# Minibinder substitutions against a muconolactone isomerase domain-containing protein

The surface that the binder covered on its target, a muconolactone isomerase domain-containing protein, comprised two helical stretches and the proline-containing loops beside them. The 94-residue minibinder met it mainly with its second and third helices. All changes in binding described here, like the structures behind them, were computed rather than measured.

Target sequence: MKYLVTGHQVIPGAGHTDQVNYLRAAKAWVKRHKEAGQLEAVYSFTDGGGVFIMNVSSHEELMKLLLTFPLSPLTQWSVRPMIDFVESADIIINTLKNFA

Starting binder: SFLDFPDRYRFQFLGTLREAYLTKDGRIGFREYPLSSPEAKAALASEALREKLRRILRLFQLQLRYFESKGDAYPEELRFAKANVAAYERALAQ

Predicted complex (target, then binder):
Amino acid sequence: MKYLVTGHQVIPGAGHTDQVNYLRAAKAWVKRHKEAGQLEAVYSFTDGGGVFIMNVSSHEELMKLLLTFPLSPLTQWSVRPMIDFVESADIIINTLKNFA
Amino acid sequence: SFLDFPDRYRFQFLGTLREAYLTKDGRIGFREYPLSSPEAKAALASEALREKLRRILRLFQLQLRYFESKGDAYPEELRFAKANVAAYERALAQ
């Protein structure tokens, strides 16, 4: 199952030392989950926040990724399920043929 | 605002209290107060703010317990969760 996930903070943090510690933890989390095949893409927005393409086998796995992200308690998440474009198109074509 | 620091990744509340506000040009600005300051003391008299901080603390405590249960598998995440729990505890002790 693939999800488009975006996140941005709702309560800002403290000074530069805390940001470095955050970024180290976030980089470690990203590296680990990319190596596990759970993150296909991770990008920062230039105006804040970030985006993930998550590949997980269950909603429970998705929730665990979100809750273990280092700043999850301060993050507002947006989650959108995605399907492969060709699979989507085939489903729509077959469905519309049945209505005709 | 504080240069949109860190370019919008101001997620930490370690050793200071931060307060979000809407600027006149429609951007989100932040104020920072040392926990010892009169402004932080006045803000922390608010039960609404204290309740919000308690909810955040509980979430960091759950993260901390999770990472502790994994031994040394998540060293950076563990260190950061410890720092956040400590910072929120200090703020609520004011």

Each variant was made from the current lead, initially the starting binder, and compared with it. Substitutions were carried forward only when the lead changed. Target residues are identified as such, and all others belong to the binder.

## Phe13Ile + Arg18Tyr

Loop residue Phe13 had no consistent target contact, and Arg18 in strand 2 only grazed target Pro12 and Gly13. The variant ranked lower than the starting binder. It could not be placed reliably on the target, so its contacts offered no explanation.

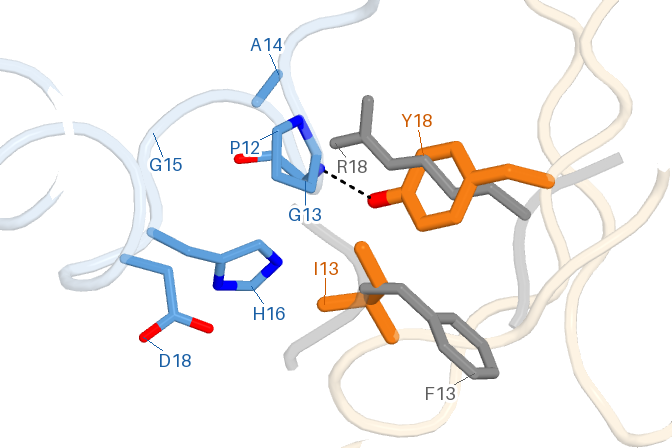
Phe13Ile + Arg18Tyr near target Pro12 to His16 and Asp18, with old side chains gray, new ones orange and target residues blue. Only one of the repeated predictions is pictured each time, with dashes for its possible hydrogen bonds; the description keeps to bonds found in a majority of the models.

## Ala83Leu

Ala83 in helix 3 made no lasting contact with the target. With leucine, predicted affinity increased, and this variant became the current lead. Leu83 reached target Asn21, and the binder shifted, bringing Phe11 against target Leu74 and Phe13 against target Leu71. The longer side chain probably filled space that alanine had left empty.

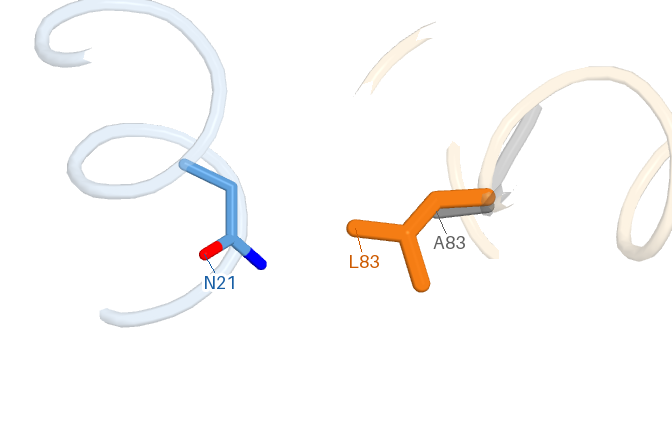
Ala83Leu beside target Asn21.

## Asp4Val + Tyr88Ile

Asp4, in a loop, brushed target Gln76, while Tyr88 in helix 3 lightly touched target Leu74. This pair came out behind in the prediction. Neither replacement held a target contact, and Phe11 left target Leu74, suggesting that one or both original residues had helped to position the binder.

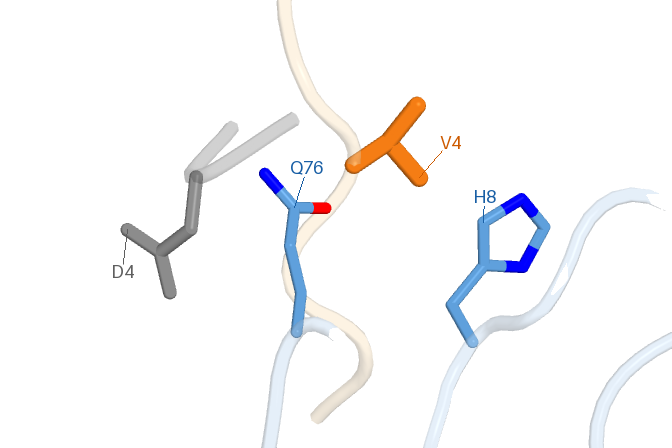
Asp4Val near target His8 and Gln76, with the earlier binder laid onto the new pose.

## Phe67Pro

Phe67 in helix 2 rested against target Thr68. The modelled interface deteriorated sharply with proline there. That contact disappeared, as did Phe60's contact with target Leu74 and the hydrogen bond from the Ala73 backbone to target Arg32, although some new packing formed elsewhere. Proline lacks the backbone hydrogen that a helix needs, so distortion may have compounded the loss of the aromatic ring.

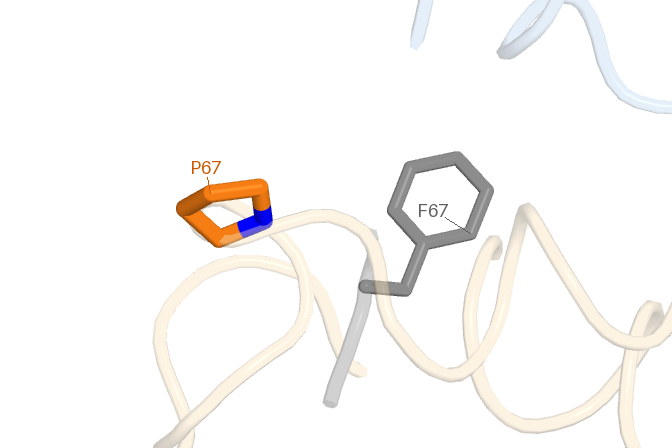
Phe67Pro, with the earlier binder superimposed on the new pose.

## Glu76Ala + Asn84Arg

In helix 3, Glu76 lay against target Arg24, Ala25 and Ala28, and Asn84 just reached target Pro70. The variant underperformed in silico. Ala76 retained only target Ala25, while Arg84 formed a salt bridge with target Asp18. The binder moved, and Phe11 and Leu14 lost contacts. The new charge pair apparently did not make up for the reduced packing.

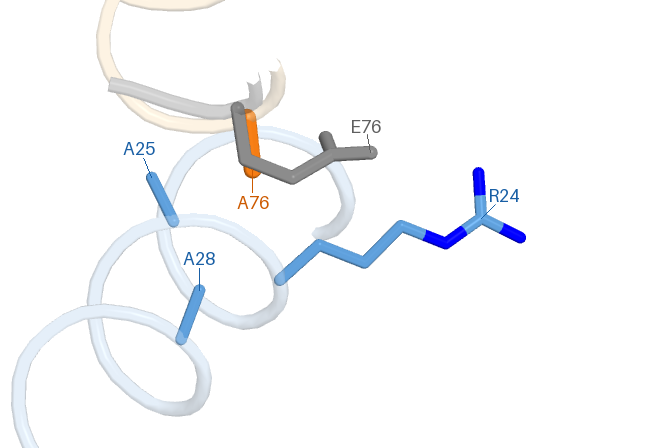
Glu76Ala facing target Arg24, Ala25 and Ala28.

## Phe13Ala + Phe80Tyr

Phe13 now touched target Pro12, Asp18 and Leu71, while Phe80 in helix 3 sat among target Asn21, Tyr22, Ala25, Pro70 and Leu71. Predicted affinity decreased. Tyr80 kept the same neighbours, but Ala13 only skimmed target Ala14 and Asp18. The cost could have come from lost loop packing, from placing a hydroxyl in a largely nonpolar pocket, or from both.

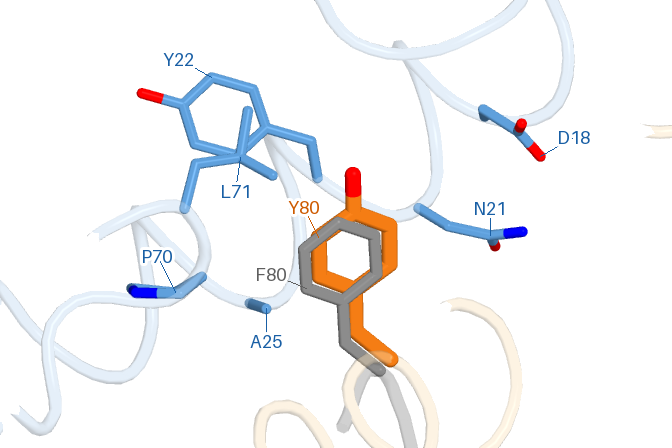
Phe80Tyr among target Asp18, Asn21, Tyr22, Ala25, Pro70 and Leu71.

## Arg27Lys + Glu77Met

Arg27 in strand 3 contacted target Asp47, and Glu77 in helix 3 formed a salt bridge with target Arg32. Together the substitutions ranked far lower. Lys27 had no steady partner, and Met77 lay against target Ala25 and Trp29. Target Arg32 lost both the salt bridge and its hydrogen bond to the Ala73 backbone. Nonpolar packing was probably a poor exchange for these bonds, though the change at position 27 may also have mattered.

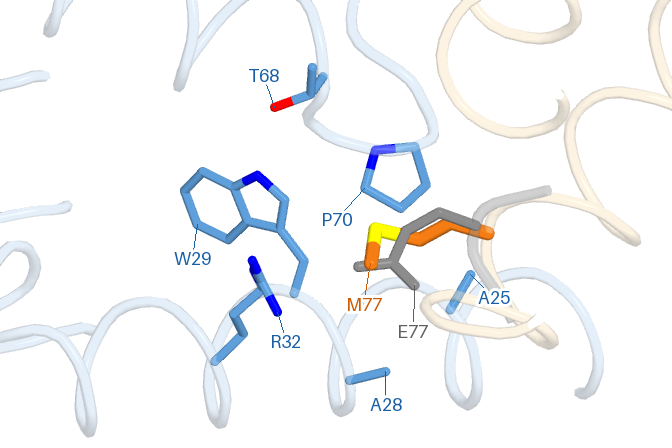
Glu77Met with nearby target residues, including Ala25, Trp29 and Arg32.

## Leu14Gly + Phe80Leu

Loop residue Leu14 leaned on target Asp18, and Phe80 occupied the pocket around target Tyr22 and Pro70. The variant came out far behind in the prediction, with no dependable placement. Glycine may have loosened the loop, and leucine may have filled the pocket less well than a broad ring.

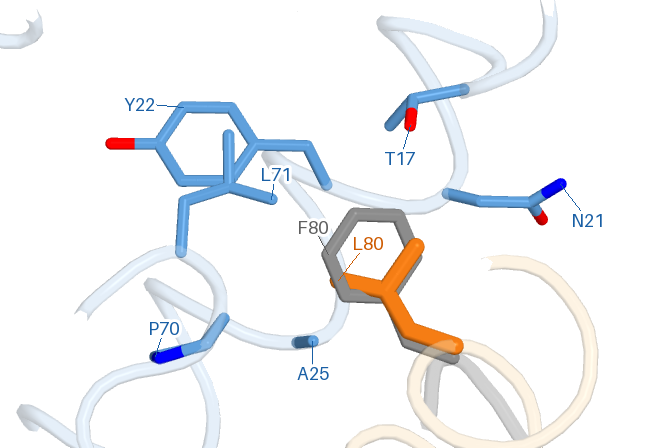
Phe80Leu near target Thr17, Asn21, Tyr22, Ala25, Pro70 and Leu71.

## Arg27Glu + Arg79Lys

Arg27 touched target Asp47, while Arg79 in helix 3 hydrogen-bonded to target Asn21 and sat near the like charge of target Arg24. A large decrease in predicted affinity followed. Glu27 lost the contact, plausibly because the two acidic side chains repelled each other. Lys79 gave up the hydrogen bond but remained near target Arg24, so it probably kept a repulsion while losing an attraction.

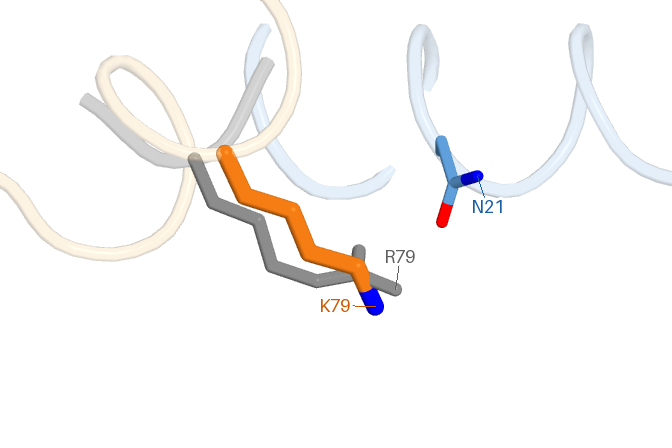
Arg79Lys next to target Asn21.

## Ile56Leu + Glu76Gln

Ile56 in helix 2 met target Leu74, and Glu76 lay along target Arg24, Ala25 and Ala28. The modelled interface deteriorated. Leu56 added target Pro73 and Gln76 kept the same partners, so the contacts did not explain the result. Removing a negative charge near target Arg24 was one possible cause.

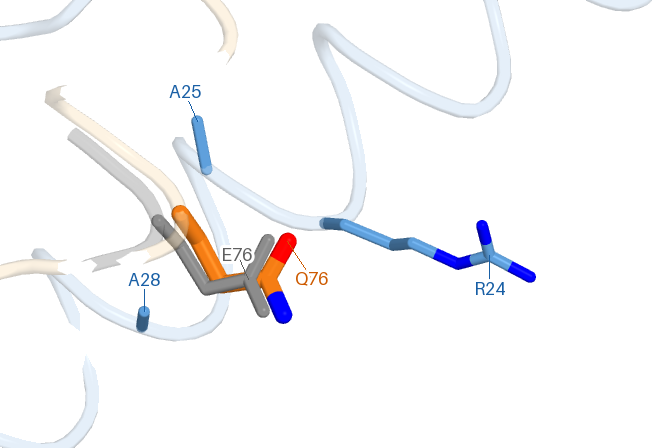
Glu76Gln alongside target Arg24, Ala25 and Ala28.

## Phe11Ile + Leu59Gln

Phe11 in strand 1 contacted target Val10 and Leu74, and Leu59 in helix 2 rested on target Pro73. The variant outperformed the current lead in silico and replaced it, adding both substitutions to Ala83Leu. Ile11 made no consistent contact, while Gln59 stayed on target Pro73.

The binder shifted so that Phe2 met target Val10 and Arg10 hydrogen-bonded to the backbone of target Ile11, although Leu14 left target Asp18. The gain may have come from this repositioning, but neither substitution could be credited alone.

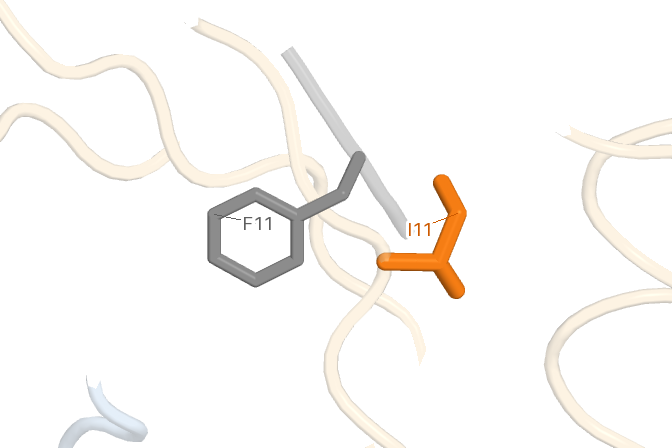
Phe11Ile, with the earlier binder overlaid on the new pose.

## Phe60Met

The ring of Phe60 in helix 2 lay against target Pro73 and Leu74. Methionine ranked much lower. It touched the same residues, but Phe2 left target Val10, Gln12 left target Gly13, and Arg18 lost its hydrogen bond to the backbone of target Pro12. A flexible chain may have supported the binder's orientation less well than a rigid ring.

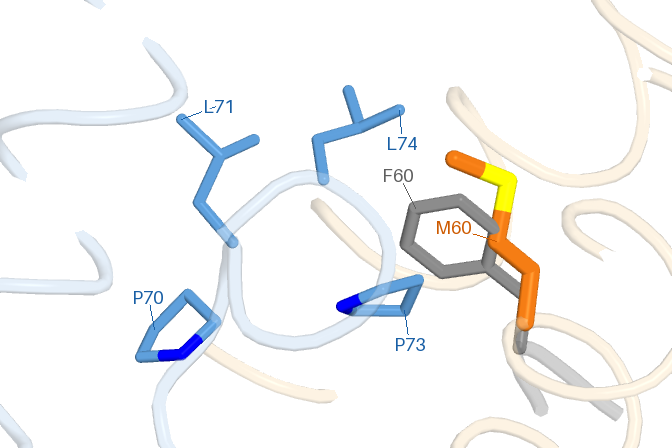
Phe60Met beside target Pro70, Leu71, Pro73 and Leu74.

## Gln59Val + Glu76Met

Gln59 touched target Pro73, and Glu76 contacted target Arg24 and Ala28. In the prediction, this combination came out behind. Val59 kept its partner and Met76 added target Ala25, while contacts along the target loop from Val10 to Ala14 were both gained and lost. Losing the charge at position 76 may again have contributed.

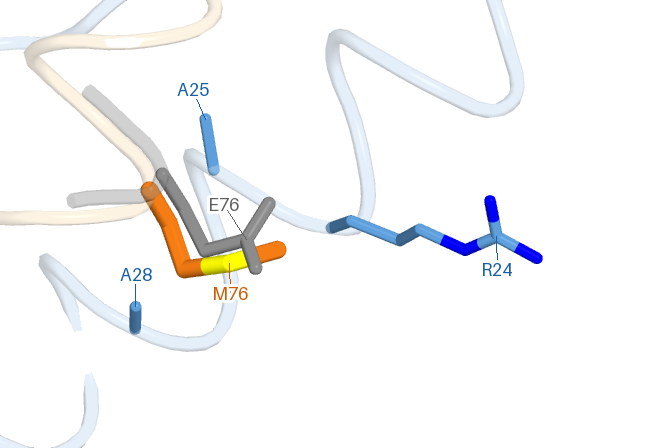
Glu76Met opposite target Arg24, Ala25 and Ala28.

## Arg18Ile + Phe60Asp

Arg18 lay against target Ile11 and Ala14 and hydrogen-bonded to the backbone of target Pro12, while Phe60 covered target Pro73 and Leu74. The variant underperformed severely in silico, and its position on the target was uncertain. Isoleucine's side chain cannot form that hydrogen bond, and aspartate would bring a charge to a nonpolar patch, so either could have been responsible.

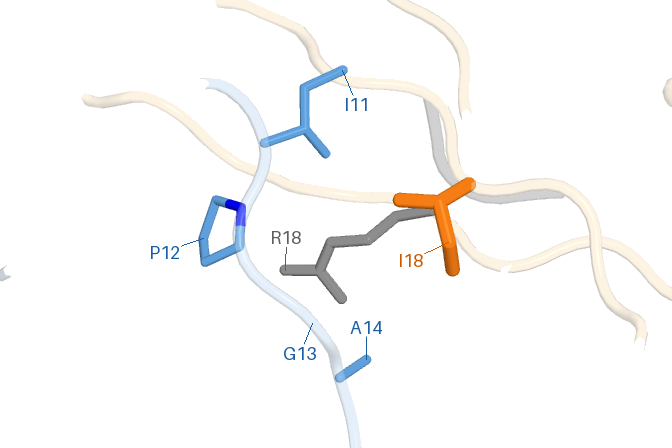
Arg18Ile near target Ile11, Pro12, Gly13 and Ala14, with the variant laid onto the earlier pose.

## Phe2Ile + Phe60His

Phe2, in the N-terminal loop, touched target Val10 and Ile11, and Phe60 touched target Pro73 and Leu74. The modelled interface improved, and both substitutions passed into the current lead. Ile2 settled against target Pro12, and His60 kept only target Pro73. Arg10 gained hydrogen bonds to target Gln9 and the backbone of target Pro12, which may have outweighed contacts lost by Gln12 and Arg18.

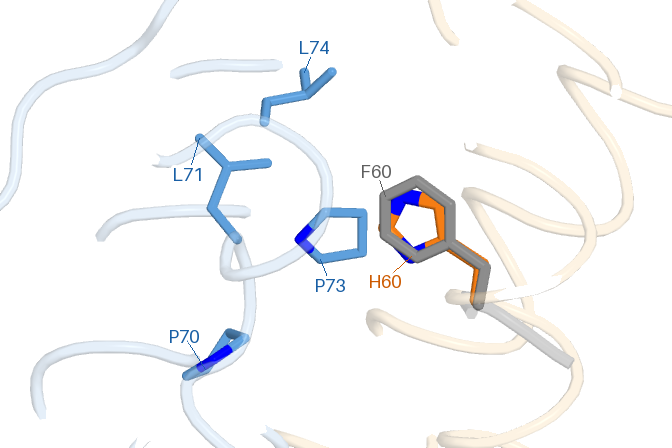
Phe60His next to target Pro70, Leu71, Pro73 and Leu74.

## His60Phe

His60, which rested on target Pro73, was changed back to phenylalanine while Ile2 stayed. Predicted affinity decreased, so histidine itself was favored in this background. Phe60 regained target Leu74, but Arg10 lost its hydrogen bonds to target Gln9 and Pro12. The smaller ring perhaps let the binder sit where Arg10 could make those bonds.

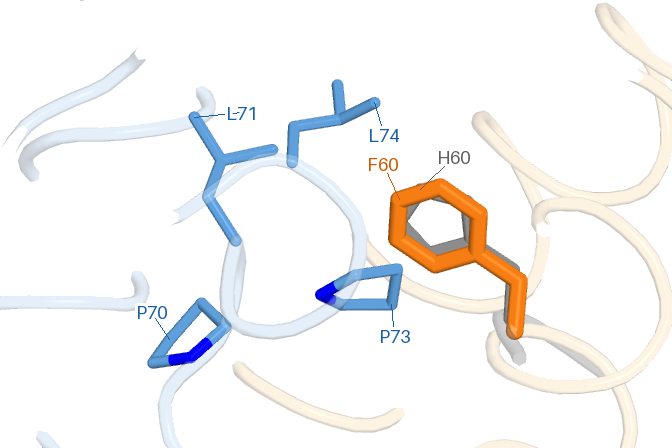
His60Phe facing target Pro70, Leu71, Pro73 and Leu74.

## Asp7Pro

Loop residue Asp7 made only glancing contact with target Val10, Ile11 and Pro12. The proline variant ranked far lower and had no reliable binding position. Such light contacts hardly explained so large a drop, but proline's restricted backbone may have reshaped the loop leading to Arg10.

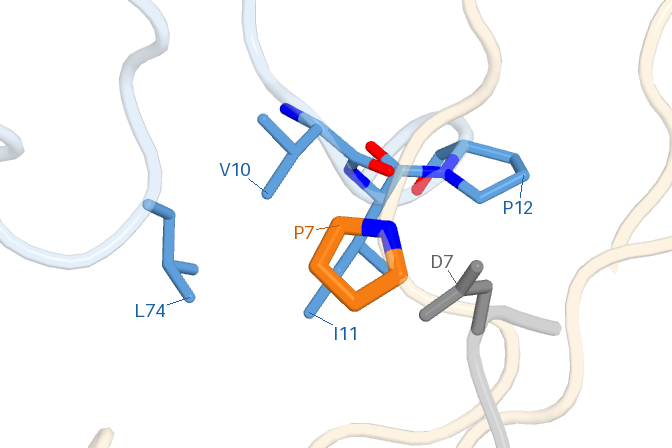
Asp7Pro near target Val10, Ile11, Pro12 and Leu74, with the variant superimposed on the earlier pose.

## Phe80Ile

Phe80 bridged target Asn21, Tyr22 and Ala25 on a helix and target Pro70 and Leu71 on a loop. Isoleucine came out far behind in the prediction, and the complex could not be modelled with confidence. As the only substitution, it showed that this position mattered in its own right, probably because a short, branched side chain could not span the pocket.

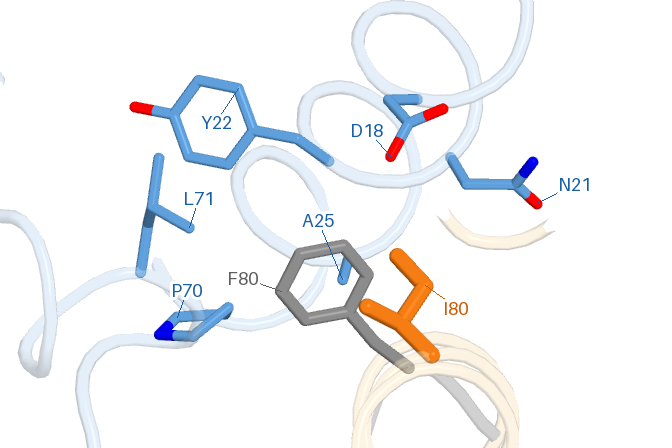
Phe80Ile among target Asp18, Asn21, Tyr22, Ala25, Pro70 and Leu71, with the variant overlaid on the earlier pose.

## His60Ile

His60 presented its ring to target Pro73. With isoleucine, the modelled interface deteriorated greatly. Ile60 still touched that proline, but the binder shifted, Ile2 left target Pro12, and Arg10 lost hydrogen bonds to target Gln9 and the backbone of target Ile11. As with methionine, the result suggested that a flat ring suited this site better than a merely hydrophobic side chain.

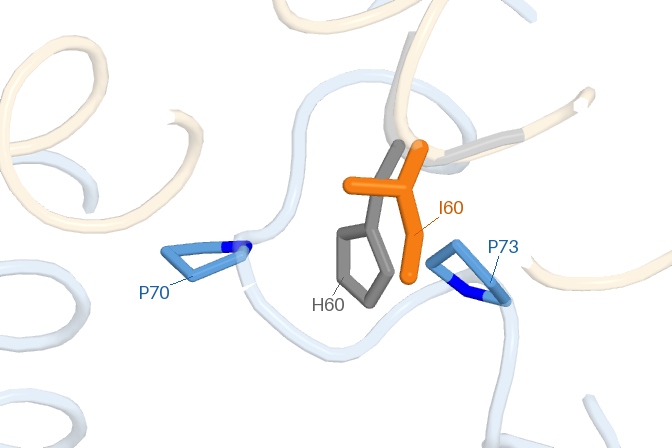
His60Ile beside target Pro70 and Pro73.

## Phe2Ile + Phe11Ile + Leu59Gln + Phe60His + Ala83Leu

The best design overall carried these five substitutions. It ranked far higher than the starting binder, and its interface was predicted with confidence.

Final sequence: SILDFPDRYRIQFLGTLREAYLTKDGRIGFREYPLSSPEAKAALASEALREKLRRILRQHQLQLRYFESKGDAYPEELRFAKLNVAAYERALAQ

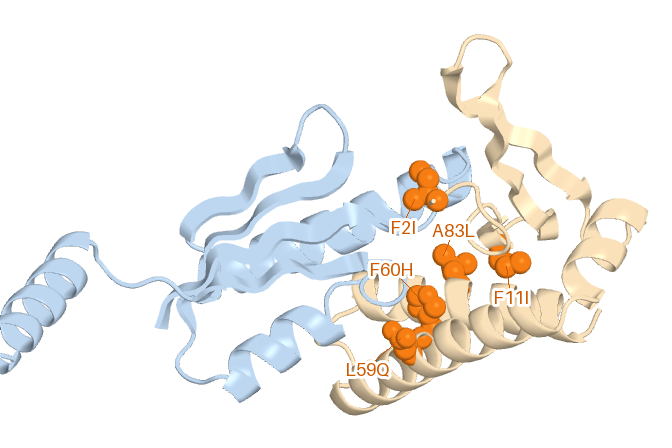
The whole final complex, with the target pale blue, the binder pale orange and side chains that differ from the start as orange spheres.

## What the predictions favored on this target

The predictions favored rings at the core of the interface: Phe80 in the pocket formed by target Asn21, Tyr22, Ala25, Pro70 and Leu71, and histidine, ahead of phenylalanine, at position 60 against target Pro73. Leucine was preferred to alanine at position 83, where it reached target Asn21. Phe67 covered target Thr68, though it was compared only with proline.

Polar contacts surrounded this core in the best design. Gln63 hydrogen-bonded to the backbone of target Leu67 and Phe69, while Arg10, Gln12 and Arg18 bonded to the target backbone between Ile11 and Gly15. Glu77 paired with target Arg32, and Arg79 bonded to target Asn21. The rankings also favored keeping glutamate at positions 76 and 77 and arginine at 27 and 79, although each was changed only alongside another residue.

The predictions disfavored proline at positions 7 and 67, nonaromatic side chains at 60 and 80, and, less certainly, trading the salt bridge to target Arg32 for nonpolar packing. Keeping or adding a local contact did not ensure higher predicted affinity, as several variants did so and still ranked lower, often while losing contacts elsewhere.